The target is a putative PepSY-like beta-lactamase inhibitor from Flavobacterium.

Target sequence: MKKQLTLLLTLITVNITLLSFAQEKKINTAQLPSTAQNFIKQNFKGATVTSAKLDKEMFDTDYDATLSNGVRINFDSKGNWDEIESRNGLPSSVIPKAISSYVAANFKGQNIVQIDKKIAGYDIELSNGTELEFDTAGKFLRIDD

Starting minibinder: LIFLIFLIREFRRYRRRTLRKFVRRADRAREENGGEVSEEEIEAFEREYDEIARRLRQVQRALEQIAIIALA

Modelled complex:
């Protein structure tokens, strides 16, 4: 049972990589944009990059970094993050304070496990799977089902 | 052309977000059951993943075809 679920998650991870890998290239940490490297150093002290990938497509380039503490970060072509996820919760330094405050006040006992930065604002996932949307100022908009 | 580039970029973010959300959901199911997941549940997750991946590939190919036409 545990071996079968672990195998399933491994297969899903491999298939997600293969779906993206046709367009991705493994790179060294030093090949990440300097902005991305500095972001990791400043916000995830004590963690190291265990793998990094370049995803280059027709009109877009992005980078994906996995850290030693299990954090995954996607950066755009300029090295600015647009998605961060951590199974154990994200540090407050990467979350707009208004969003952190809203979650702390309204979803006690939940951690923010994923943040997605969009042009229109932020999408947040909590540890229980609840999805929240916020505007660019960090004002709560809605709960997604 | 500018809108096409925007759509391609937004689809790539949607694709990544959708696939990673699925992985997080599968991982939560494993933890809730203490790592005890039936073969039926595993097969259900595999079928769901295949459907998600198929739909994402269809949209990606459609965008690629539009981009080829726009650059011709």
């Amino acid at each position: 049972m545990k071996k079968q679920l672990t195998l399933l998650l491994t297969l899903i991870t491999v298939n997600i990589t293969l779906l993206s890998f046709a367009q991705e290239k493994k790179i060294n940490t030093a090949q990440l944009p300097s902005t991305a490297q500095n972001f990791i150093k400043q916000n995830f002290k004590g963690a190291t990059v265990t793998s990094a990938k370049l995803d280059k497509e027709m009109f877009d380039t992005d980078y994906d970094a996995t850290l030693s503490n299990g954090v995954r970060i996607n950066f755009d072509s300029k090295g600015n993050w647009d998605e961060i996820e951590s199974r154990n919760g994200l540090p407050s330094s990467v979350i707009p304070k208004a969003i952190s405050s809203y979650v702390a006040a309204n979803f006690k006992g939940q951690n923010i496990v994923q943040i997605d930065k969009k042009i229109a604002g932020y999408d947040i996932e909590l540890s229980n799977g609840t999805e929240l949307e916020f505007d660019t100022a960090g004002k709560f908009l809605r709960i997604d089902d | 052309l500018i809108f096409l580039i925007f759509l391609i970029r937004e689809f790539r973010r949607y694709r990544r977000r959708t696939l990673r959300k699925f992985v997080r959901r599968a991982d939560r199911a494993r933890e809730e059951n203490g790592g005890e997941v039936s073969e039926e549940e595993i097969e259900a997750f595999e079928r769901e993943y295949d459907e998600i991946a198929r739909r994402l590939r269809q949209v990606q190919r459609a965008l690629e075809q539009i981009a080829i036409i726009a650059l011709a």

All structures and binding outcomes here are computational predictions, not experimental measurements.

Round 1 changes binder Arg13 to Val, Lys21 to Asn and Arg24 to Ile, all in the first helix. Arg13 pairs with target Asp82 and hydrogen-bonds to the target's Lys117 backbone, Lys21 pairs with target Glu131, and Arg24 bridges target Glu85 and Glu125. The variant comes out far behind the starting design in the prediction. It has no reliable bound position, probably because three positive charges are gone from a face that meets acidic side chains.

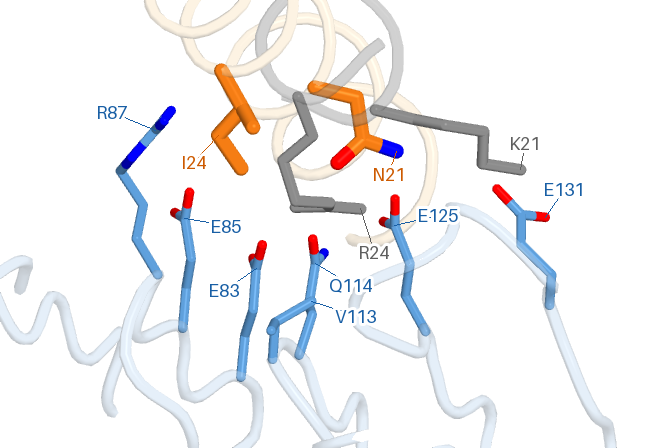
Arg24 to Ile and Lys21 to Asn, with old side chains gray, new ones orange and target residues, including Glu85, Glu125 and Glu131, blue. In every panel, a dashed line is a polar contact in that particular model; only those that persist from model to model count as bonds in the text.

Round 2 returns to the starting design and takes Arg12 to Leu, Arg17 to Met and Arg24 to Glu. Arg12 forms salt bridges with target Asp55, Glu57, Asp60 and Asp62, Arg17 with target Asp116, and Arg24 with its two glutamates. Predicted binding is sharply reduced, and no dependable pose emerges. Hydrophobic side chains cannot replace those bridges, and Glu24 would likely repel the acids that arginine attracts.

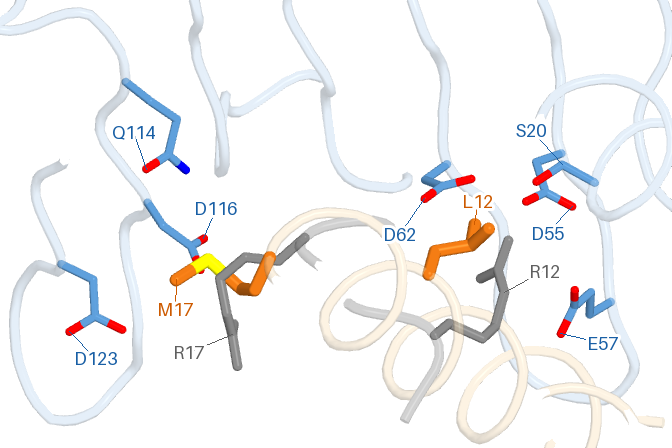
Arg12 to Leu and Arg17 to Met, overlaid on the earlier pose near target Asp55, Glu57, Asp62 and Asp116.

In round 3 the substitutions are Ile8 to Phe, Arg16 to Tyr and Glu64 to Asp. Ile8 rests against target Phe59, Arg16 bridges target Asp62, Asp82 and Glu83, and Glu64, in the second helix, has no lasting partner. This design ranks far lower. Its placement is uncertain, and the loss of Arg16's three salt bridges is a plausible cause.

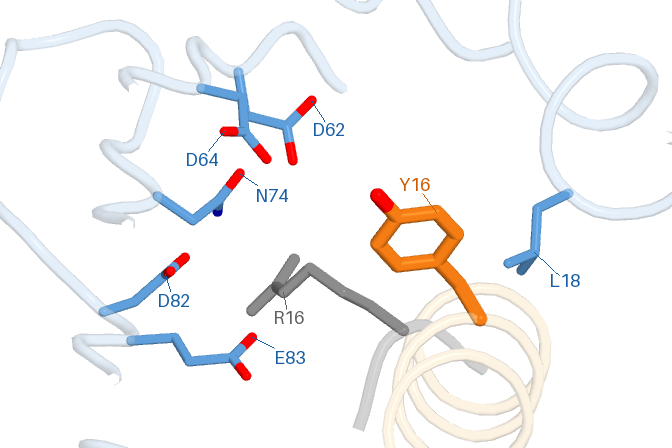
Arg16 to Tyr among target Asp62, Asn74, Asp82 and Glu83.

Round 4 combines Arg15 to Gln, Glu31 to Tyr and Ile42 to Leu. Arg15 pairs with target Glu57 and Glu31 with target Arg87, while second-helix Ile42 lies against Gln4 and Leu8 of the target's N-terminal helix. The set is predicted to destabilize the complex severely, leaving no clear binding mode. Losing two charge pairs may matter more than reshaping one aliphatic side chain.

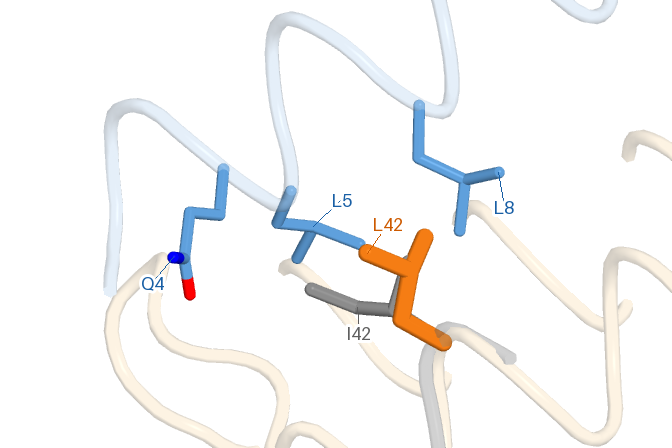
Ile42 to Leu, overlaid on the earlier pose beside target Gln4, Leu5 and Leu8.

Round 5 tries Arg17 to Lys, Val37 to Met and Tyr49 to Ile. Arg17 pairs with target Asp116, Val37 in the binder's loop touches target Leu5, and second-helix Tyr49 covers target Ile12 and Ile16. The prediction puts the variant far behind and cannot place it reliably. Charge is preserved, so altered shape or hydrogen-bonding geometry may be responsible.

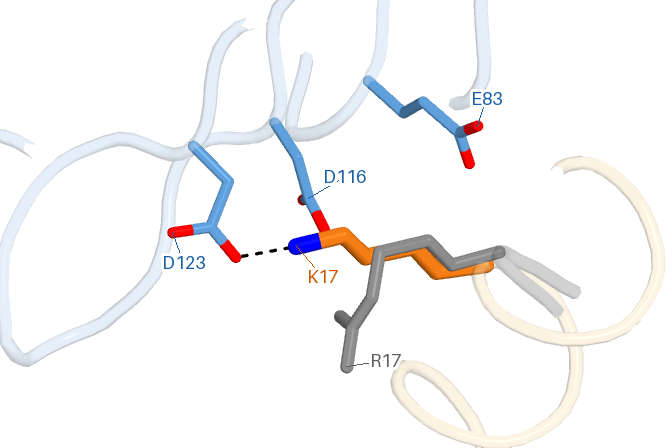
Arg17 to Lys with target Glu83, Asp116 and Asp123.

Round 6 changes Ile5 to Met, Phe22 to Trp and Tyr49 to Leu. Ile5 contacts target Phe59, both aromatic residues meet target Ile12, and Tyr49 also reaches target Ile16. Predicted binding is reduced. Met5 stays on Phe59, but Trp22 and Leu49 make no persistent contact. The binder shifts, its Arg25 gaining a hydrogen bond to the target's Gly129 backbone while its Arg30 and Val37 leave target Leu5. Poorer packing along the target's N-terminal helix seems the likely cost.

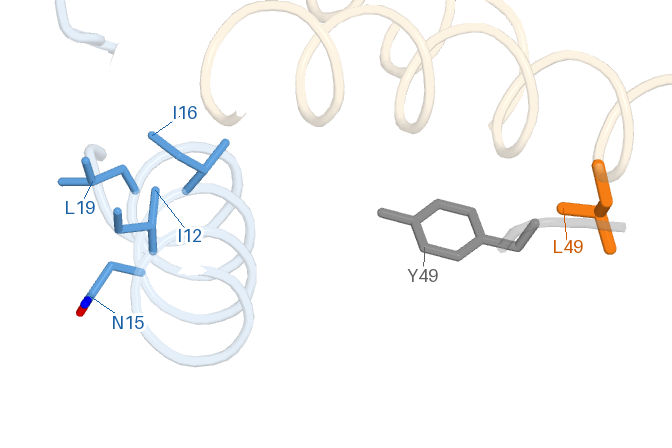
Tyr49 to Leu near target Ile12, Asn15, Ile16 and Leu19.

Round 7 brings Arg15 to Ser, Arg16 to Leu and Glu64 to Val. Between them, the arginines engage target Glu57, Asp62, Asp82 and Glu83, whereas Glu64 has no regular contact. The design ranks much lower, without a trustworthy pose. Presumably neither short serine nor nonpolar leucine can satisfy those carboxylates.

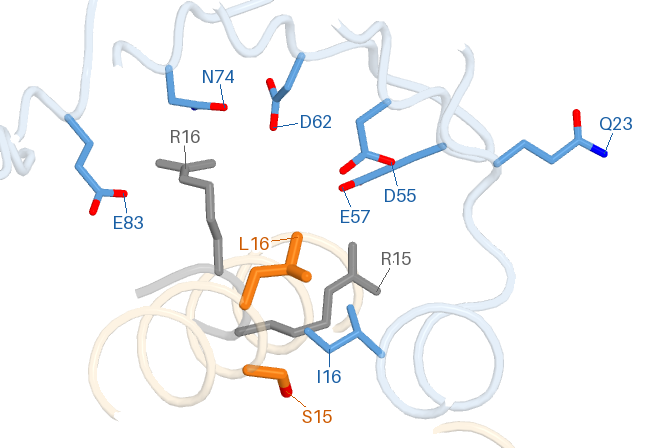
Arg16 to Leu and Arg15 to Ser near target Glu57, Asp62 and Glu83.

Round 8 pairs Arg13 to Tyr with Glu36 to His. Arg13 contacts target Asp82 and the target's Lys117 backbone, while Glu36 sits in the loop with no stable partner. Predicted binding is greatly reduced, and the binder's position is unresolved. A bulky neutral ring may fit poorly at position 13, but the contacts do not explain so large a drop.

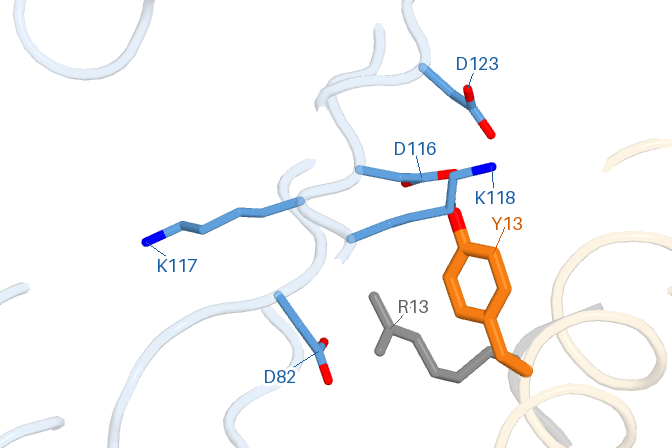
Arg13 to Tyr beside target Asp82, Asp116 and Lys117.

Round 9 takes Arg9 to Thr and Arg28 to Met, toward opposite ends of the first helix. Arg9 hydrogen-bonds to the target's Phe59 backbone and pairs with target Asp60, while Arg28 pairs with target Glu125 and leans on target Asn128. The variant comes out behind in the prediction. Thr9 still touches Asp60, Met28 only grazes target Ser127, and the shifted binder loses packing on target Leu5. New contacts, including a bridge from Arg17 to target Asp123, apparently fail to repay these losses.

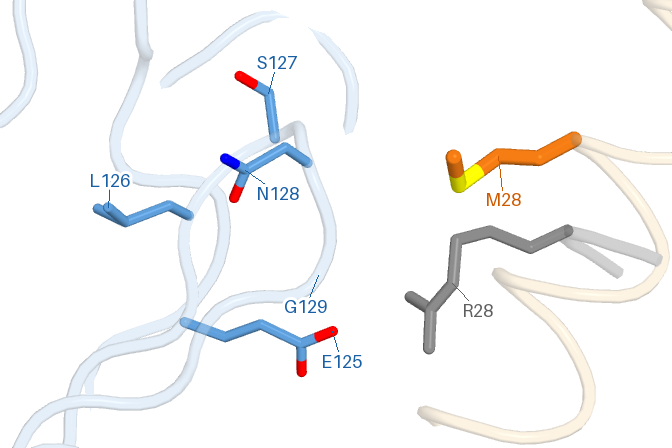
Arg28 to Met near target Glu125, Ser127 and Asn128.

In round 10 the changes are Arg12 to Ile, Arg20 to Val and Gln60 to Thr. Arg12 occupies its cluster of four target acids, Arg20 pairs with target Asp64 close to target Arg72, and second-helix Gln60 has no consistent contact. The combination is predicted to destabilize the complex strongly. No pose is dependable, suggesting that any relief of repulsion from Arg72 is small beside the lost salt bridges.

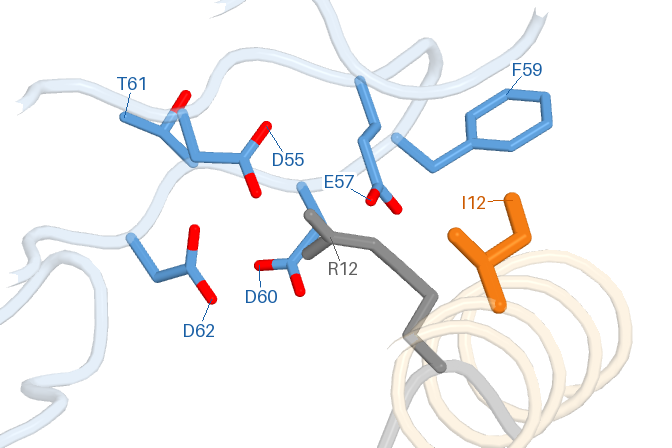
Arg12 to Ile among target Asp55, Glu57, Asp60 and Asp62.

Round 11 tests Asp27 to Gln, Arg28 to Lys and Glu64 to Asp. Asp27 pairs with target Arg87, Arg28 pairs with target Glu125, and Glu64 is unengaged. This variant ranks lower. In a shifted pose, Gln27 has no partner, Lys28 merely brushes target Asn128, and Asp64 meets target Phe59. Binder Arg24 also loses packing against target Gln114 and Glu125. Both salt bridges at the substituted sites disappear, which hints that position 28 needs arginine's reach as well as its charge.

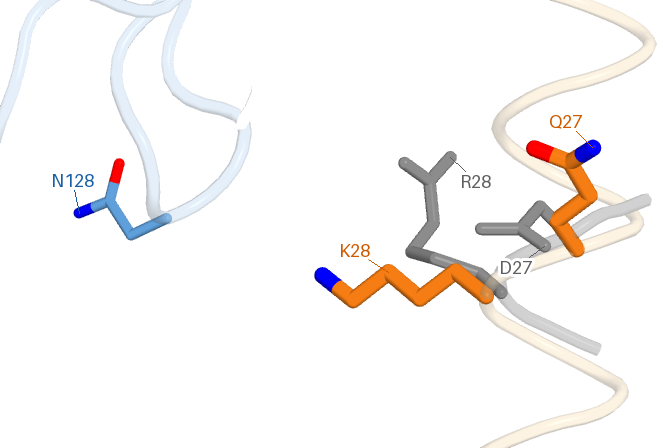
Arg28 to Lys and Asp27 to Gln near target Asn128, with the old binder overlaid on the new pose.

Round 12 changes Ile5 to Val, Arg9 to Tyr and Arg30 to Met. Ile5 and Arg9 hold the target loop containing Phe59 and Asp60, while Arg30 lies on target Leu5 and Leu9, near the like-charged target Arg87. The design falls far behind in the prediction, with no settled placement. Losing Arg9's polar contacts may contribute, though the three effects cannot be separated.

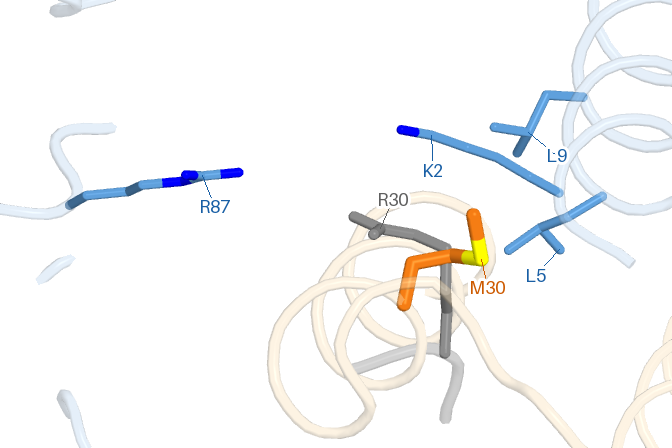
Arg30 to Met with target Lys2, Leu5, Leu9 and Arg87.

Round 13, still built on the starting design, makes Glu31 to Asp, Arg57 to Phe and Leu71 to Met. Glu31 pairs with target Arg87, and in the second helix Arg57 touches target Leu19 and Leu71 touches target Phe59. Predicted binding is improved, and all three substitutions enter the running best. Asp31 retains the salt bridge, Met71 stays on Phe59, and Phe57 only skims target Glu57. Binder Glu64 now also rests on Phe59. That extra packing may help, but the contacts offer no clear explanation.

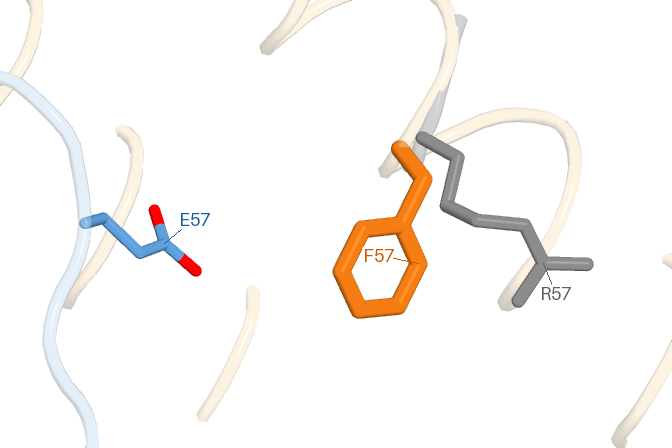
Arg57 to Phe beside target Glu57, with the old binder overlaid on the new pose.

Round 14 applies Arg12 to Val, Arg15 to Asn and Asp27 to Gln to the new running best. Arg12 still bridges four target acids, Arg15 shares one of them, Glu57, and Asp27 lies against target Arg87. The result ranks far lower and lacks a reliable pose. Short, neutral replacements probably leave the acidic cluster without its countercharges.

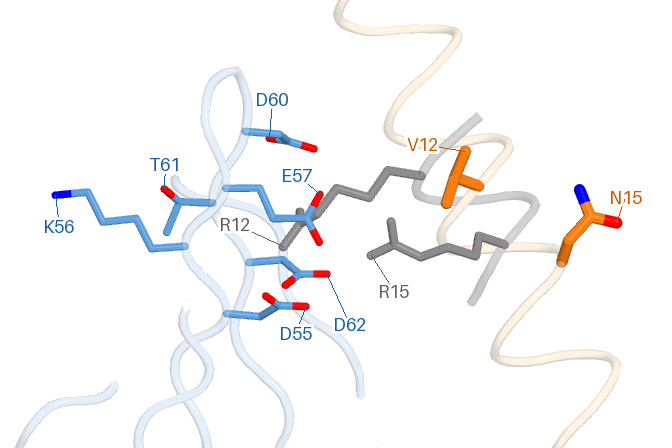
Arg12 to Val and Arg15 to Asn, overlaid on the earlier pose near target Asp55, Glu57, Asp60 and Asp62.

Round 15 tries Arg12 to Met, Arg15 to Tyr and Glu64 to Lys. The arginines hold the same acidic cluster, and Glu64 touches target Phe59 near the negative charge of target Glu57. Predicted binding is steeply reduced, with no well-defined complex. Larger neutral residues at positions 12 and 15 do not rescue the pose, suggesting that this patch needs charge and hydrogen-bond donors more than bulk.

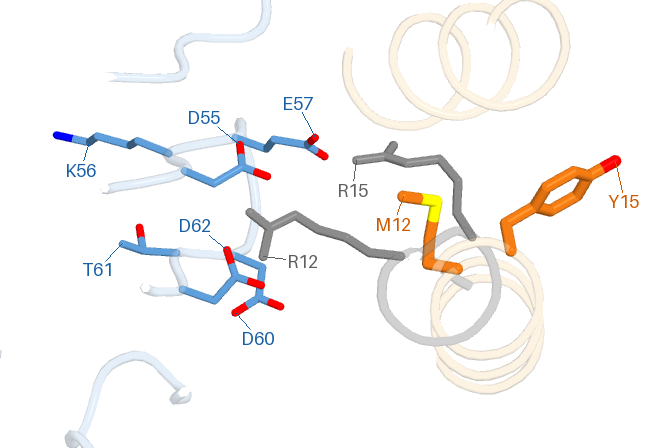
Arg12 to Met and Arg15 to Tyr, overlaid on the earlier pose by target Asp55, Glu57, Asp60 and Asp62.

Round 16 joins Arg17 to Phe with Gln60 to Ile. Arg17 forms a salt bridge with target Asp116, while Gln60 lightly contacts target Glu57. The pair is predicted to destabilize the complex greatly. The binder cannot be placed with confidence, and the likelier cause is an uncharged ring facing Asp116, since Gln60 has little contact to lose.

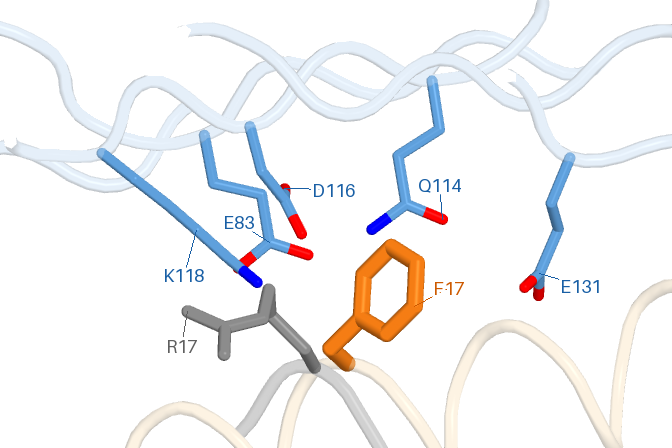
Arg17 to Phe near target Gln114, Asp116 and Lys118.

Round 17 changes Ile8 to Thr, Arg9 to Lys and Arg20 to Leu. Ile8 lies on target Phe59, Arg9 hydrogen-bonds to that residue's backbone and touches target Asp60, and Arg20 now pairs with target Glu85 beside target Arg72. The variant comes out far behind in the prediction. Thr8 and Lys9 still contact the target loop, but the backbone hydrogen bond is gone, and Leu20 scarcely reaches the target. Binder Arg16 also loses its bridge to target Asp82. Packing alone seems unable to replace these polar links.

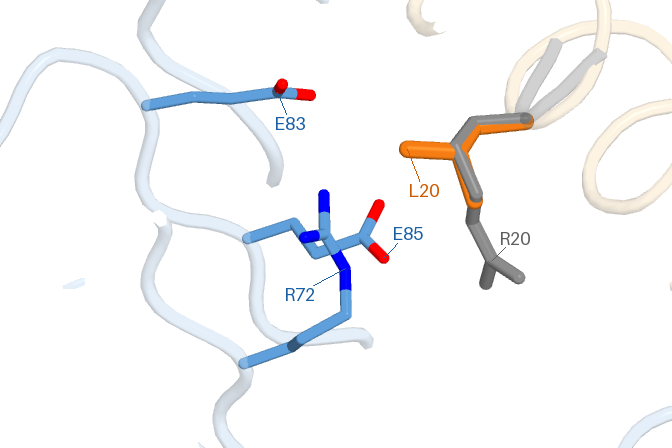
Arg20 to Leu near target Arg72, Glu83 and Glu85, with the old binder overlaid on the new pose.

Round 18 makes two second-helix substitutions, Ile52 to Lys and Glu64 to Tyr. Ile52 has no sustained target contact, and Glu64 sits on target Phe59 close to target Glu57. The design ranks higher and becomes the running best, carrying both changes. The pose shifts, and Tyr64 nestles against target Leu18, Phe21, Glu57, Met58 and Phe59, hydrogen-bonding to Glu57. Lys52 remains unengaged. Trading charge repulsion for aromatic packing and a hydrogen bond plausibly helps, although neither substitution is tested alone.

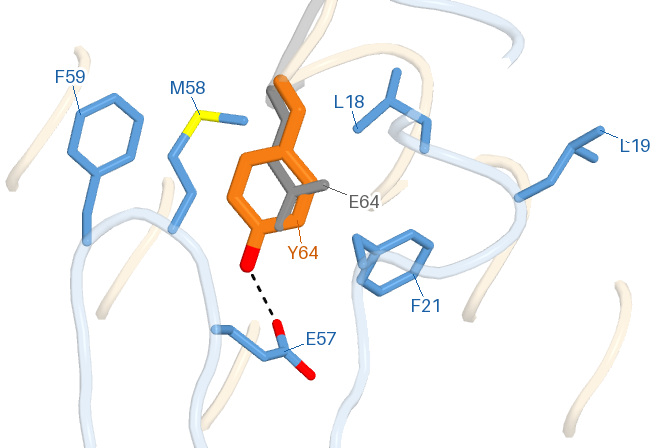
Glu64 to Tyr among target Leu18, Phe21, Glu57, Met58 and Phe59.

Round 19 takes Arg13 to Lys, Ile68 to Arg and Ile69 to Ala. Arg13 pairs with target Asp82, and near the end of the second helix Ile68 contacts target Val14 and Met58 while Ile69 grazes target Leu11. Together they are predicted to stabilize the complex, and all three are kept. Lys13 and Ala69 have no lasting contacts, while Arg68 stays against Met58. Binder Arg17 gains a hydrogen bond to the target's Lys117 backbone, despite approaching positively charged target Lys118, and Phe57 settles on target Leu19. The substituted sites themselves only lose contacts, so the benefit may be indirect.

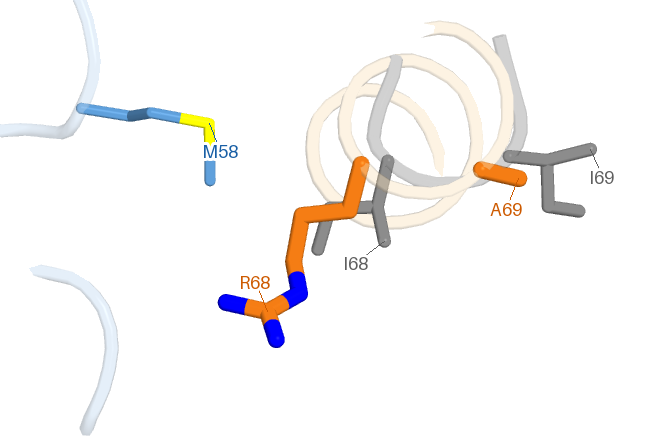
Ile68 to Arg and Ile69 to Ala near target Met58, with the old binder overlaid on the new pose.

The round 19 design is the best overall and ranks far higher than the start in the prediction. It carries Arg13 to Lys, Glu31 to Asp, Ile52 to Lys, Arg57 to Phe, Glu64 to Tyr, Ile68 to Arg, Ile69 to Ala and Leu71 to Met.

Final sequence: LIFLIFLIREFRKYRRRTLRKFVRRADRARDENGGEVSEEEIEAFEREYDEKARRLFQVQRALYQIARAAMA

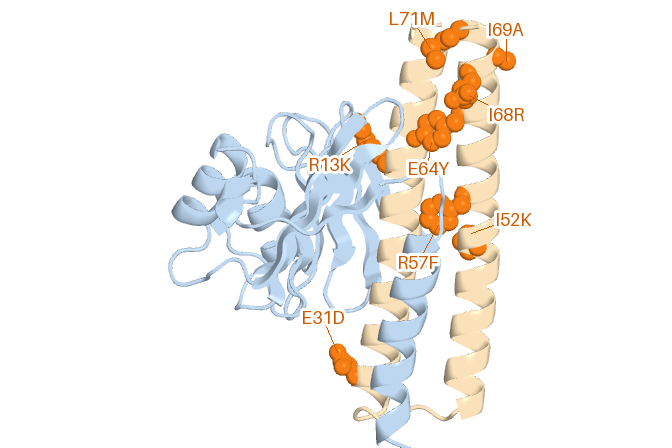
The final complex, with the target pale blue, the binder pale orange and side chains that differ from the start as orange spheres.

The predictions favor a binder whose first helix presents long, positive side chains to the target's acids. Binder Arg12 and Arg15 serve the cluster around target Glu57, Arg16 bridges target Asp62, Asp82 and Glu83, and Arg17 holds target Asp116. Binder Arg20, Lys21, Arg24 and Arg28 cover target Glu85, Glu125 and Glu131, while Arg9 supplies a backbone hydrogen bond. Position 13 accepts lysine without a salt bridge, and either acidic residue at position 31 suits target Arg87.

Around this charged core, the predictions favor nonpolar and aromatic packing. Binder Ile5 and Ile8 meet target Phe59, and binder Val37, Ile42, Phe45 and Tyr49 line target Leu5, Leu8 and Ile12. Binder Phe57 reaches target Leu19 and Phe21, while Tyr64 offers a ring to target Phe21, Met58 and Phe59 and a hydroxyl to target Glu57.

Every round changes several residues, so these individual preferences remain inferences. The predictions argue most consistently against neutral or acidic replacements for the first helix's salt-bridging arginines, especially Arg12, and more tentatively against aliphatic replacements for Tyr49 or treating lysine as equivalent to arginine at positions 9, 17 and 28.